Interviewer: A lysine on one strand of this target, a bacterial YdhG-like domain-containing protein, meets a pair of aspartates from a 78-residue minibinder.

The target is: MDLHERVEDYLAGQPEPKQADLRQIHTHMLEEFPGCRLWFHDGTDESGKVVANPSIGYGVRTIAYANGSSREFYRIGLSANTAGISVYVLGLDDKTFLARTFGPSIGKASVTGYCIKFRRLAIIDVDTLHAAIWHGMSTDQRG

The starting binder is: MKKLAKEIKKLLKELDKEYGVAKDDNPAAQALAKLVKNAGKMSDKTFEKKAKKDLKRLRKILRELFGDETDKYFKKFD

How do they fit together?

Designer: That lysine is the target's Lys117, and the aspartates sit in the binder loop between helices 1 and 2. Binder helix 3 lies against a largely nonpolar surface that includes target Val51, Ala52 and Phe73. All structures and changes in binding here are computed, not measured.

Interviewer: Could Lys17 to Asp with Asp24 to Leu boost the binder's affinity?

Designer: No, it is predicted to reduce binding. Lys17 in helix 1 only grazes target Thr112, while Asp24 in the loop forms a salt bridge with target Lys117. The variant cannot be placed reliably, so the cause is unclear. The start remains the current lead.

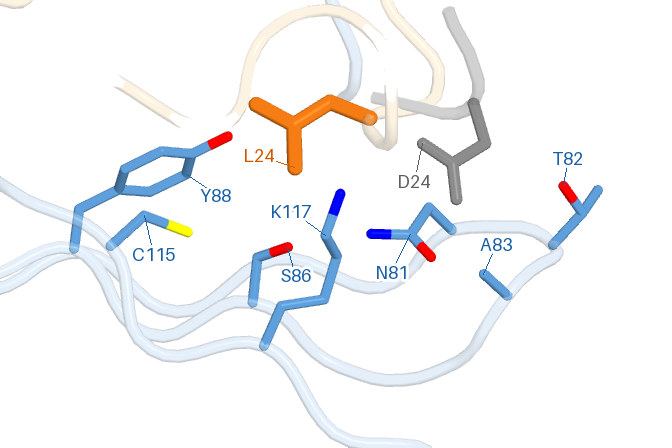
Asp24 to Leu, laid onto the starting pose near target Asn81, Ala83 and Lys117, with the old side chain gray, the new one orange and target residues blue. Each close-up shows one of several predicted models, with close polar atoms joined by dashes; the discussion ignores those that don't recur across predictions.

Interviewer: Is Leu65 to Lys, with Asp68 to Ser and Lys72 to Gly, an upgrade?

Designer: No, it is modelled as a sideways move and isn't kept. Lys65 in helix 3 still rests on target Phe73, reaches Leu90 and hydrogen-bonds to Tyr88. In helix 4, Gly72 removes a positive charge near target Lys95, but Ser68 nearly lets go of target Tyr65 and Ala66. Gains and losses may cancel.

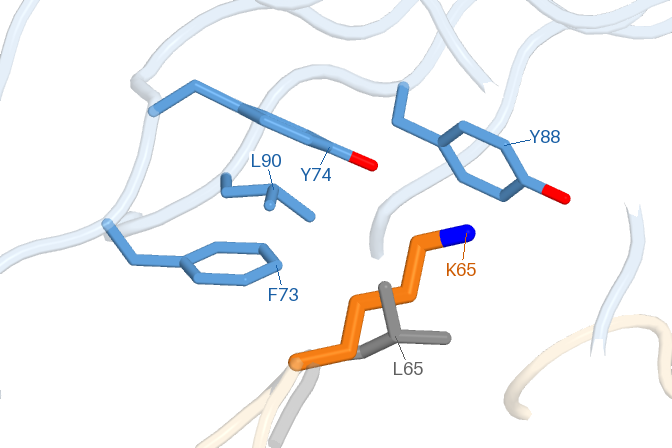
Leu65 to Lys beside target Phe73, Tyr88 and Leu90.

Interviewer: Say whether Asn26 to Phe, Ile61 to Val and Glu64 to Val together raise binding.

Designer: They do, by a large predicted margin, making this the current lead. Loop residue Phe26 rests on target Ala52, where asparagine hardly engaged. In helix 3, Val61 keeps target Val51 but leaves Ala52, and Val64 trades hydrogen bonds for packing against target Arg71 and Phe73. Covering nonpolar surface probably helps, though no single mutation can take the credit.

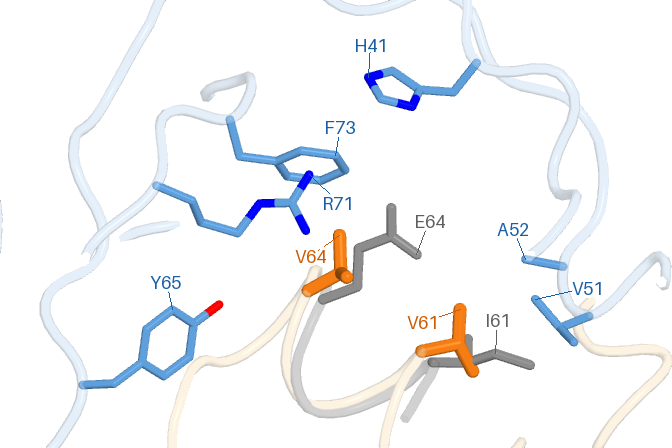
Glu64 to Val and Ile61 to Val among target Val51, Ala52, Arg71 and Phe73.

Interviewer: Should I expect Phe26 to Ile with Leu65 to Phe to leave binding intact, or change it?

Designer: Expect a change for the worse, so the lead stands. Ile26 still meets target Ala52, and Phe65 keeps target Phe73 while exchanging Tyr88 for Ala52. Binder Ala28 loses its backbone hydrogen bond with target Val51. Branched isoleucine may seat the loop less well than a flat ring.

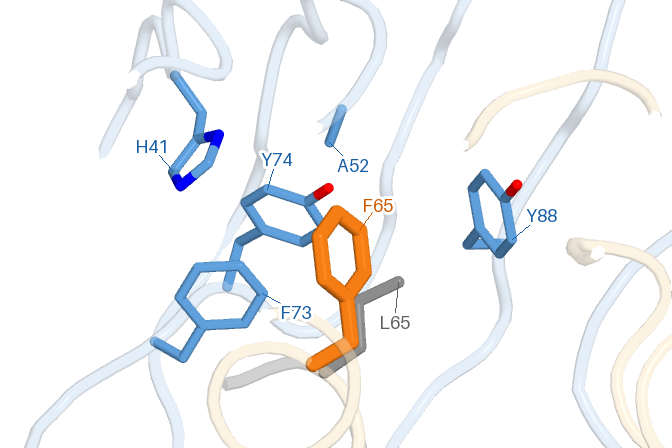
Leu65 to Phe near target Ala52, Phe73 and Tyr88.

Interviewer: Might Arg63 to Trp with Val64 to Tyr bind more poorly?

Designer: Yes, much poorer binding is expected, and both are dropped. In helix 3, Trp63 stays against target Tyr65 without the backbone hydrogen bond. Tyr64 gains backbone hydrogen bonds to target Tyr65 and Arg71 but leaves Phe73. Adjacent large rings may be too bulky here.

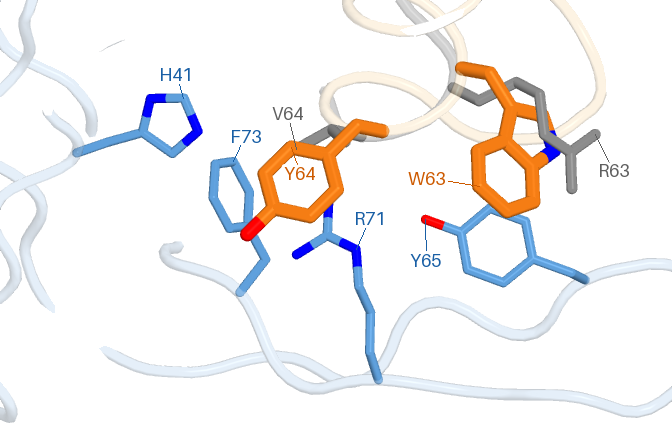
Val64 to Tyr and Arg63 to Trp beside target Tyr65, Arg71 and Phe73.

Interviewer: Is the variant with Glu18 to Gln and Glu69 to Ala expected to keep, gain or lose binding?

Designer: It is expected to lose binding, so it is set aside. Neutral Gln18 in helix 1 still touches target Lys95 but cannot form the salt bridge, and the backbone bond with target Gly113 goes. Ala69 in helix 4 gives up hydrogen bonding and packing with target Tyr114. Either loss could matter.

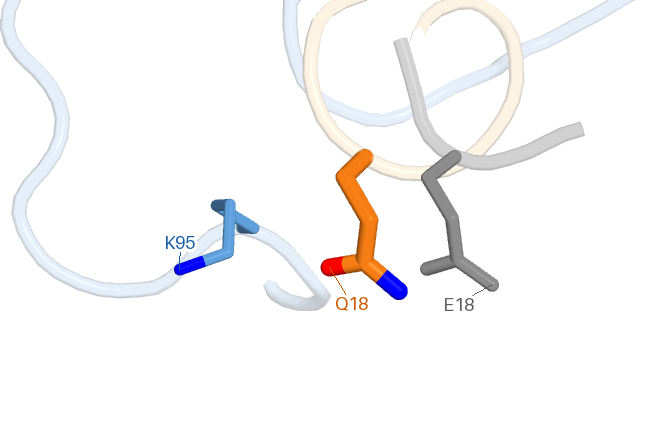
Glu18 to Gln next to target Lys95.

Interviewer: Could Ala28 to Tyr with Arg57 to Tyr strengthen binding?

Designer: No, the prediction is weaker binding, and the lead holds. Tyr28 in helix 2 lies against target Lys49 and Val51 but loses the backbone bond with Val51. Tyr57 in helix 3 removes a like charge near target Lys49, yet forfeits the salt bridge with target Asp45 and contact with Val51. The rings apparently don't repay those losses.

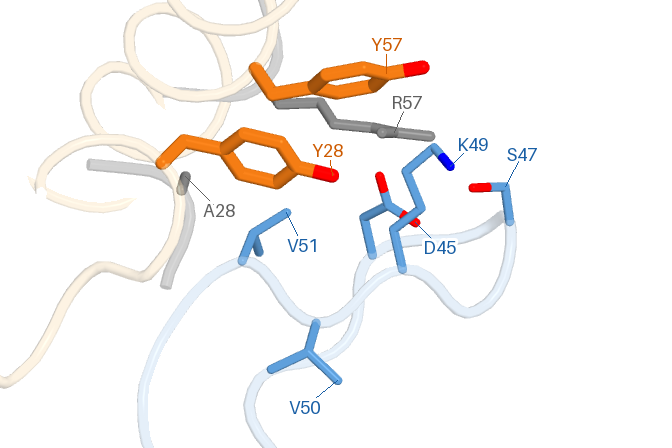
Arg57 to Tyr and Ala28 to Tyr near target Asp45, Lys49 and Val51.

Interviewer: Is Gly20 to Asn with Pro27 to Tyr an upgrade over the current lead?

Designer: No, it is a large predicted downgrade, and is discarded. In the lead, the loop's Gly20 makes backbone hydrogen bonds to target Thr112 and Lys117, and Pro27 in helix 2 nestles against target Val50, Val51 and Ala52. Flexible glycine and rigid proline may shape this stretch, but the variant has no trustworthy placement to confirm that.

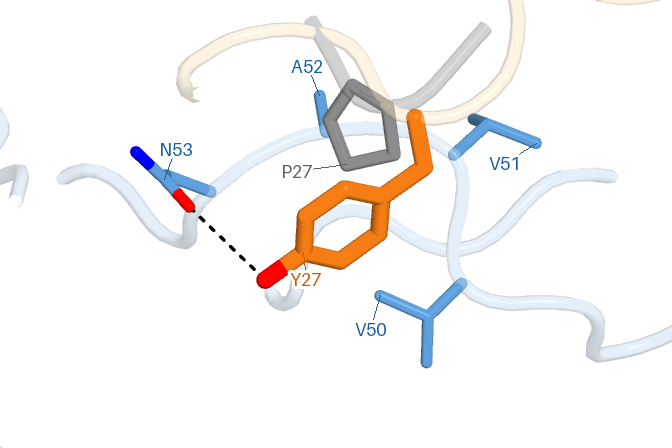
Pro27 to Tyr by target Val50, Val51 and Ala52.

Interviewer: Tell me whether Asp25 to Glu with Arg63 to Met raises binding.

Designer: It doesn't; predicted binding is flat, and neither is adopted. The longer Glu25 keeps the loop's salt bridge with target Lys117 and switches a hydrogen bond from target Asn81 to Tyr88. Met63 holds target Tyr65 as arginine did, suggesting that this contact needs no charge.

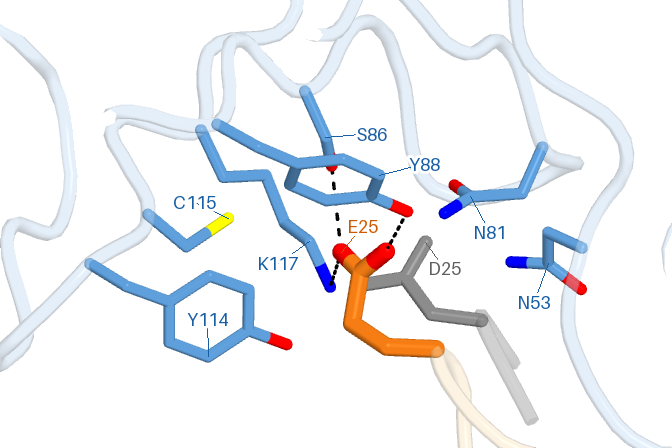
Asp25 to Glu among target Asn81, Ser86, Tyr88 and Lys117.

Interviewer: Would Asp24 to Phe with Arg57 to Trp leave binding intact?

Designer: It is predicted to change greatly for the worse, so the lead stays. Asp24 contacts target Asn53 and Asn81, and Arg57 pairs with target Asp45, as tryptophan cannot. That lost pairing is a plausible cause, but the variant's position on the target is too uncertain to tell.

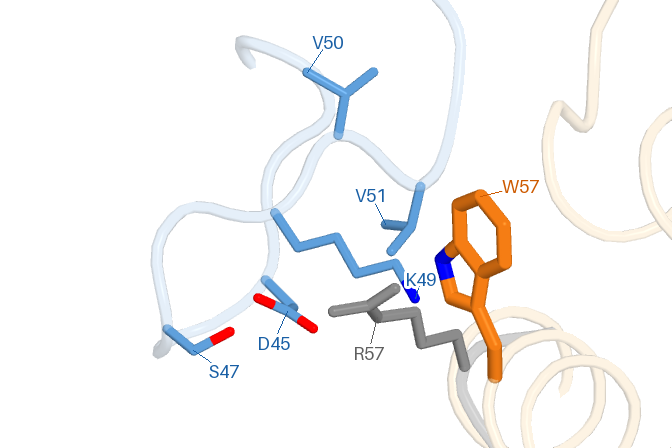
Arg57 to Trp near target Asp45, Lys49 and Val51.

Interviewer: Might Asp25 to Val with Leu65 to Phe bind less well?

Designer: No, it is expected to bind better, and becomes the current lead. Val25 gives up the salt bridge and side-chain hydrogen bonds, instead leaning on target Asn81 and Lys117 while keeping its backbone bond with target Asn53. Phe65 retains target Phe73 and Tyr88 and adds His41 and Ala52. The ring may fill this aromatic patch better, although it fared worse alongside Ile26, so context seems to matter.

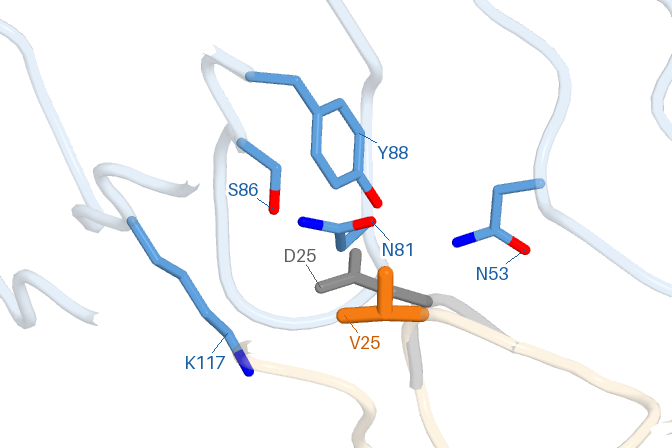
Asp25 to Val beside target Asn53, Asn81 and Lys117.

Interviewer: Should Val25 to Asp with Val61 to Leu keep, gain or lose binding?

Designer: It is predicted to lose binding and isn't carried forward. Asp25 recovers its bonds to target Asn81, Ser86 and Lys117. Leu61 reaches target Ala52 as well as Val51, while binder Phe65 slips off target Tyr88. The larger leucine may disturb neighbouring packing.

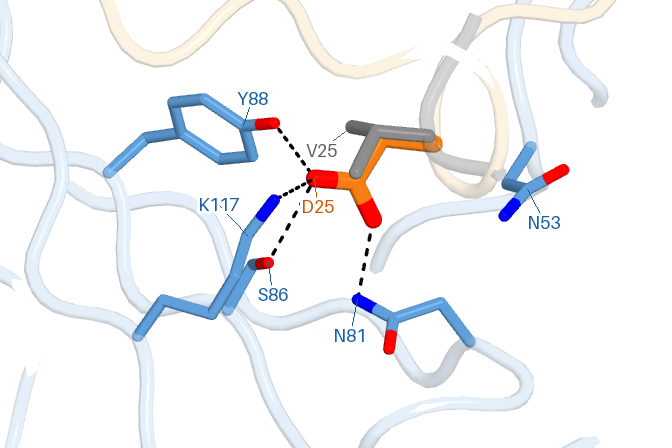
Val25 to Asp among target Asn81, Ser86 and Lys117.

Interviewer: Could Ala22 to Ser with Val25 to Asp boost affinity?

Designer: Yes, a boost is predicted, and this is now the current lead. Loop residue Ala22 only brushed target Lys117, whereas serine's hydroxyl can hydrogen-bond to it. Asp25 regains its polar contacts, and binder Gly20 bonds to that lysine again. Since Asp25 also appears in the previous variant, its companion mutation seems to make the difference.

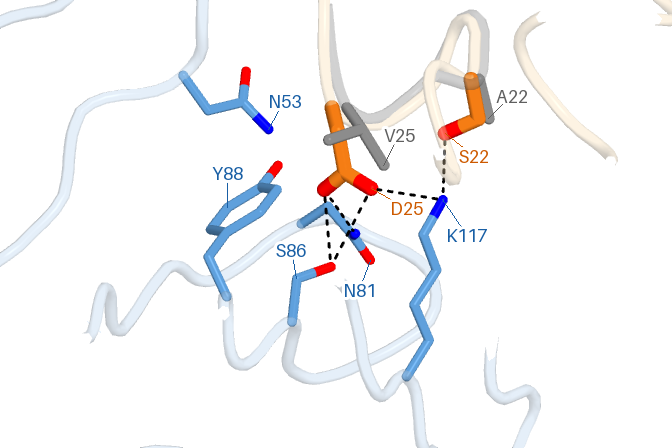
Val25 to Asp and Ala22 to Ser near target Asn81, Ser86 and Lys117.

Interviewer: Is Tyr19 to Met with Glu69 to Ile an upgrade?

Designer: No, it is computed to be a sideways move, leaving the lead unchanged. Met19 in helix 1 loses target Lys95 but stays on Tyr114 and adds a backbone bond with it. Ile69 loses glutamate's hydrogen bond and scarcely reaches that tyrosine. One change may offset the other.

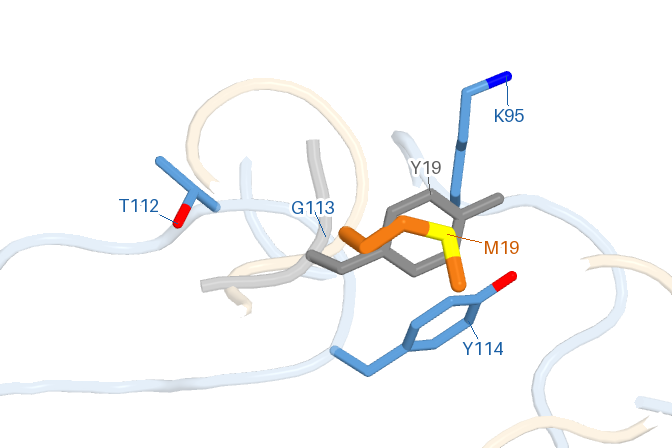
Tyr19 to Met beside target Lys95 and Tyr114.

Interviewer: Say whether Asp24 to Tyr with Tyr73 to Met raises binding.

Designer: It doesn't; modelled binding is level, so neither is kept. Tyr24 preserves the contacts with target Asn53 and Asn81 and adds Ala83, though binder Ser22 loses its bond to target Lys117. Position 73 in helix 4 goes from skimming target Lys95 to no lasting contact. Position 24 apparently needs no acid in this lead.

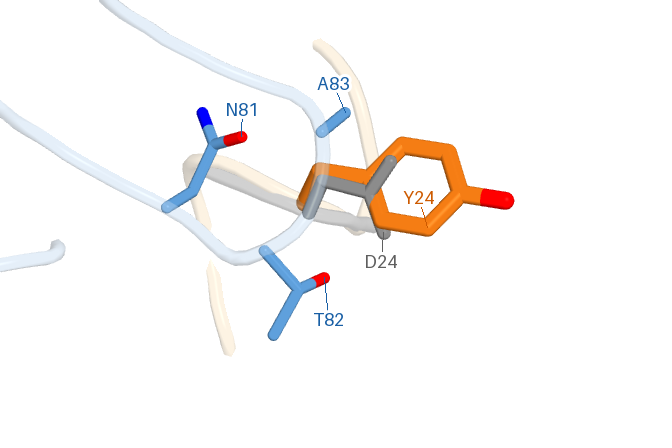
Asp24 to Tyr by target Asn81, Thr82 and Ala83.

Interviewer: Should I expect Phe26 to Asn, Val64 to Glu and Phe65 to Leu to leave binding intact, or change it?

Designer: Expect a large change for the worse. These are the starting residues. Asn26 loses the packing on target Ala52 and Tyr88, Glu64 makes only a backbone bond to target Arg71, and Leu65 withdraws from target His41, Ala52 and Tyr88. That points to the value of the lead's nonpolar trio as a group.

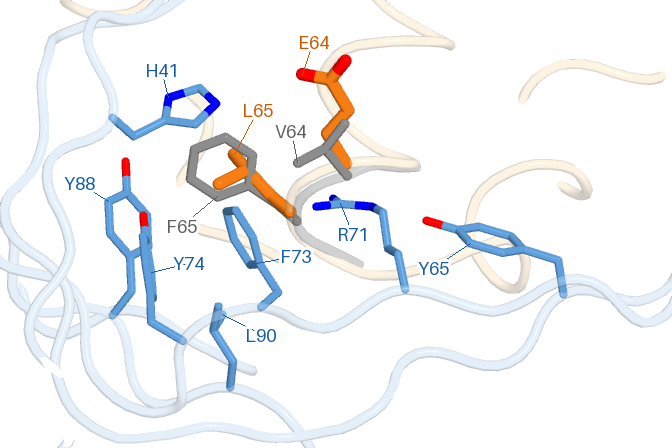
Phe65 to Leu and Val64 to Glu among target His41, Arg71, Phe73 and Tyr88.

Interviewer: Which design ranks highest overall?

Designer: The one carrying Ala22 to Ser, Asn26 to Phe, Ile61 to Val, Glu64 to Val and Leu65 to Phe. It is predicted to bind far better than the start, with a confidently modelled interface.

Its sequence is: MKKLAKEIKKLLKELDKEYGVSKDDFPAAQALAKLVKNAGKMSDKTFEKKAKKDLKRLRKVLRVFFGDETDKYFKKFD

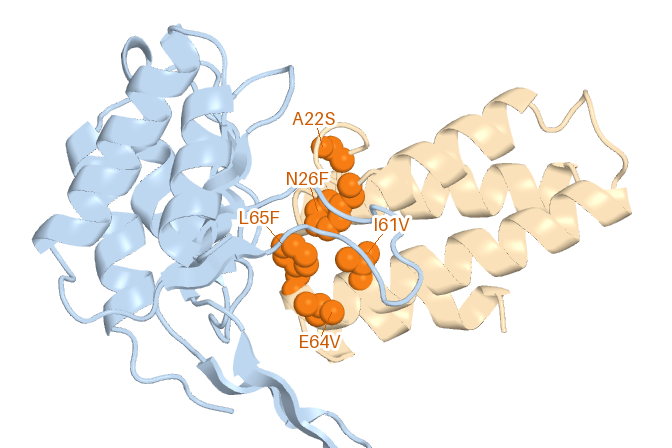
The whole final complex, with the target pale blue, the binder pale orange and side chains that differ from the start as orange spheres.

Interviewer: What does this target want from a binder?

Designer: The predictions favor nonpolar packing over target Val51, Ala52, Phe73 and Tyr88, supplied by phenylalanines at binder positions 26 and 65 and compact valines at 61 and 64. Around target Lys117 they favor small polar partners, binder Ser22 with Asp25, while binder Gly20, Pro27 and Ala28 hold that stretch close.

They also favor keeping complementary charges, binder Glu18 against target Lys95 and binder Arg57 against target Asp45. Binder positions 19, 24 and 63 look more tolerant, depending on accompanying changes.

Because the mutations come in groups, the warnings apply to combinations. In the binder, the predictions disfavor large rings at both 63 and 64, replacing Gly20 and Pro27 together, removing the acids at both 18 and 69, the variants with an aromatic at 57, and polar residues at 26 and 64 alongside a smaller side chain at 65.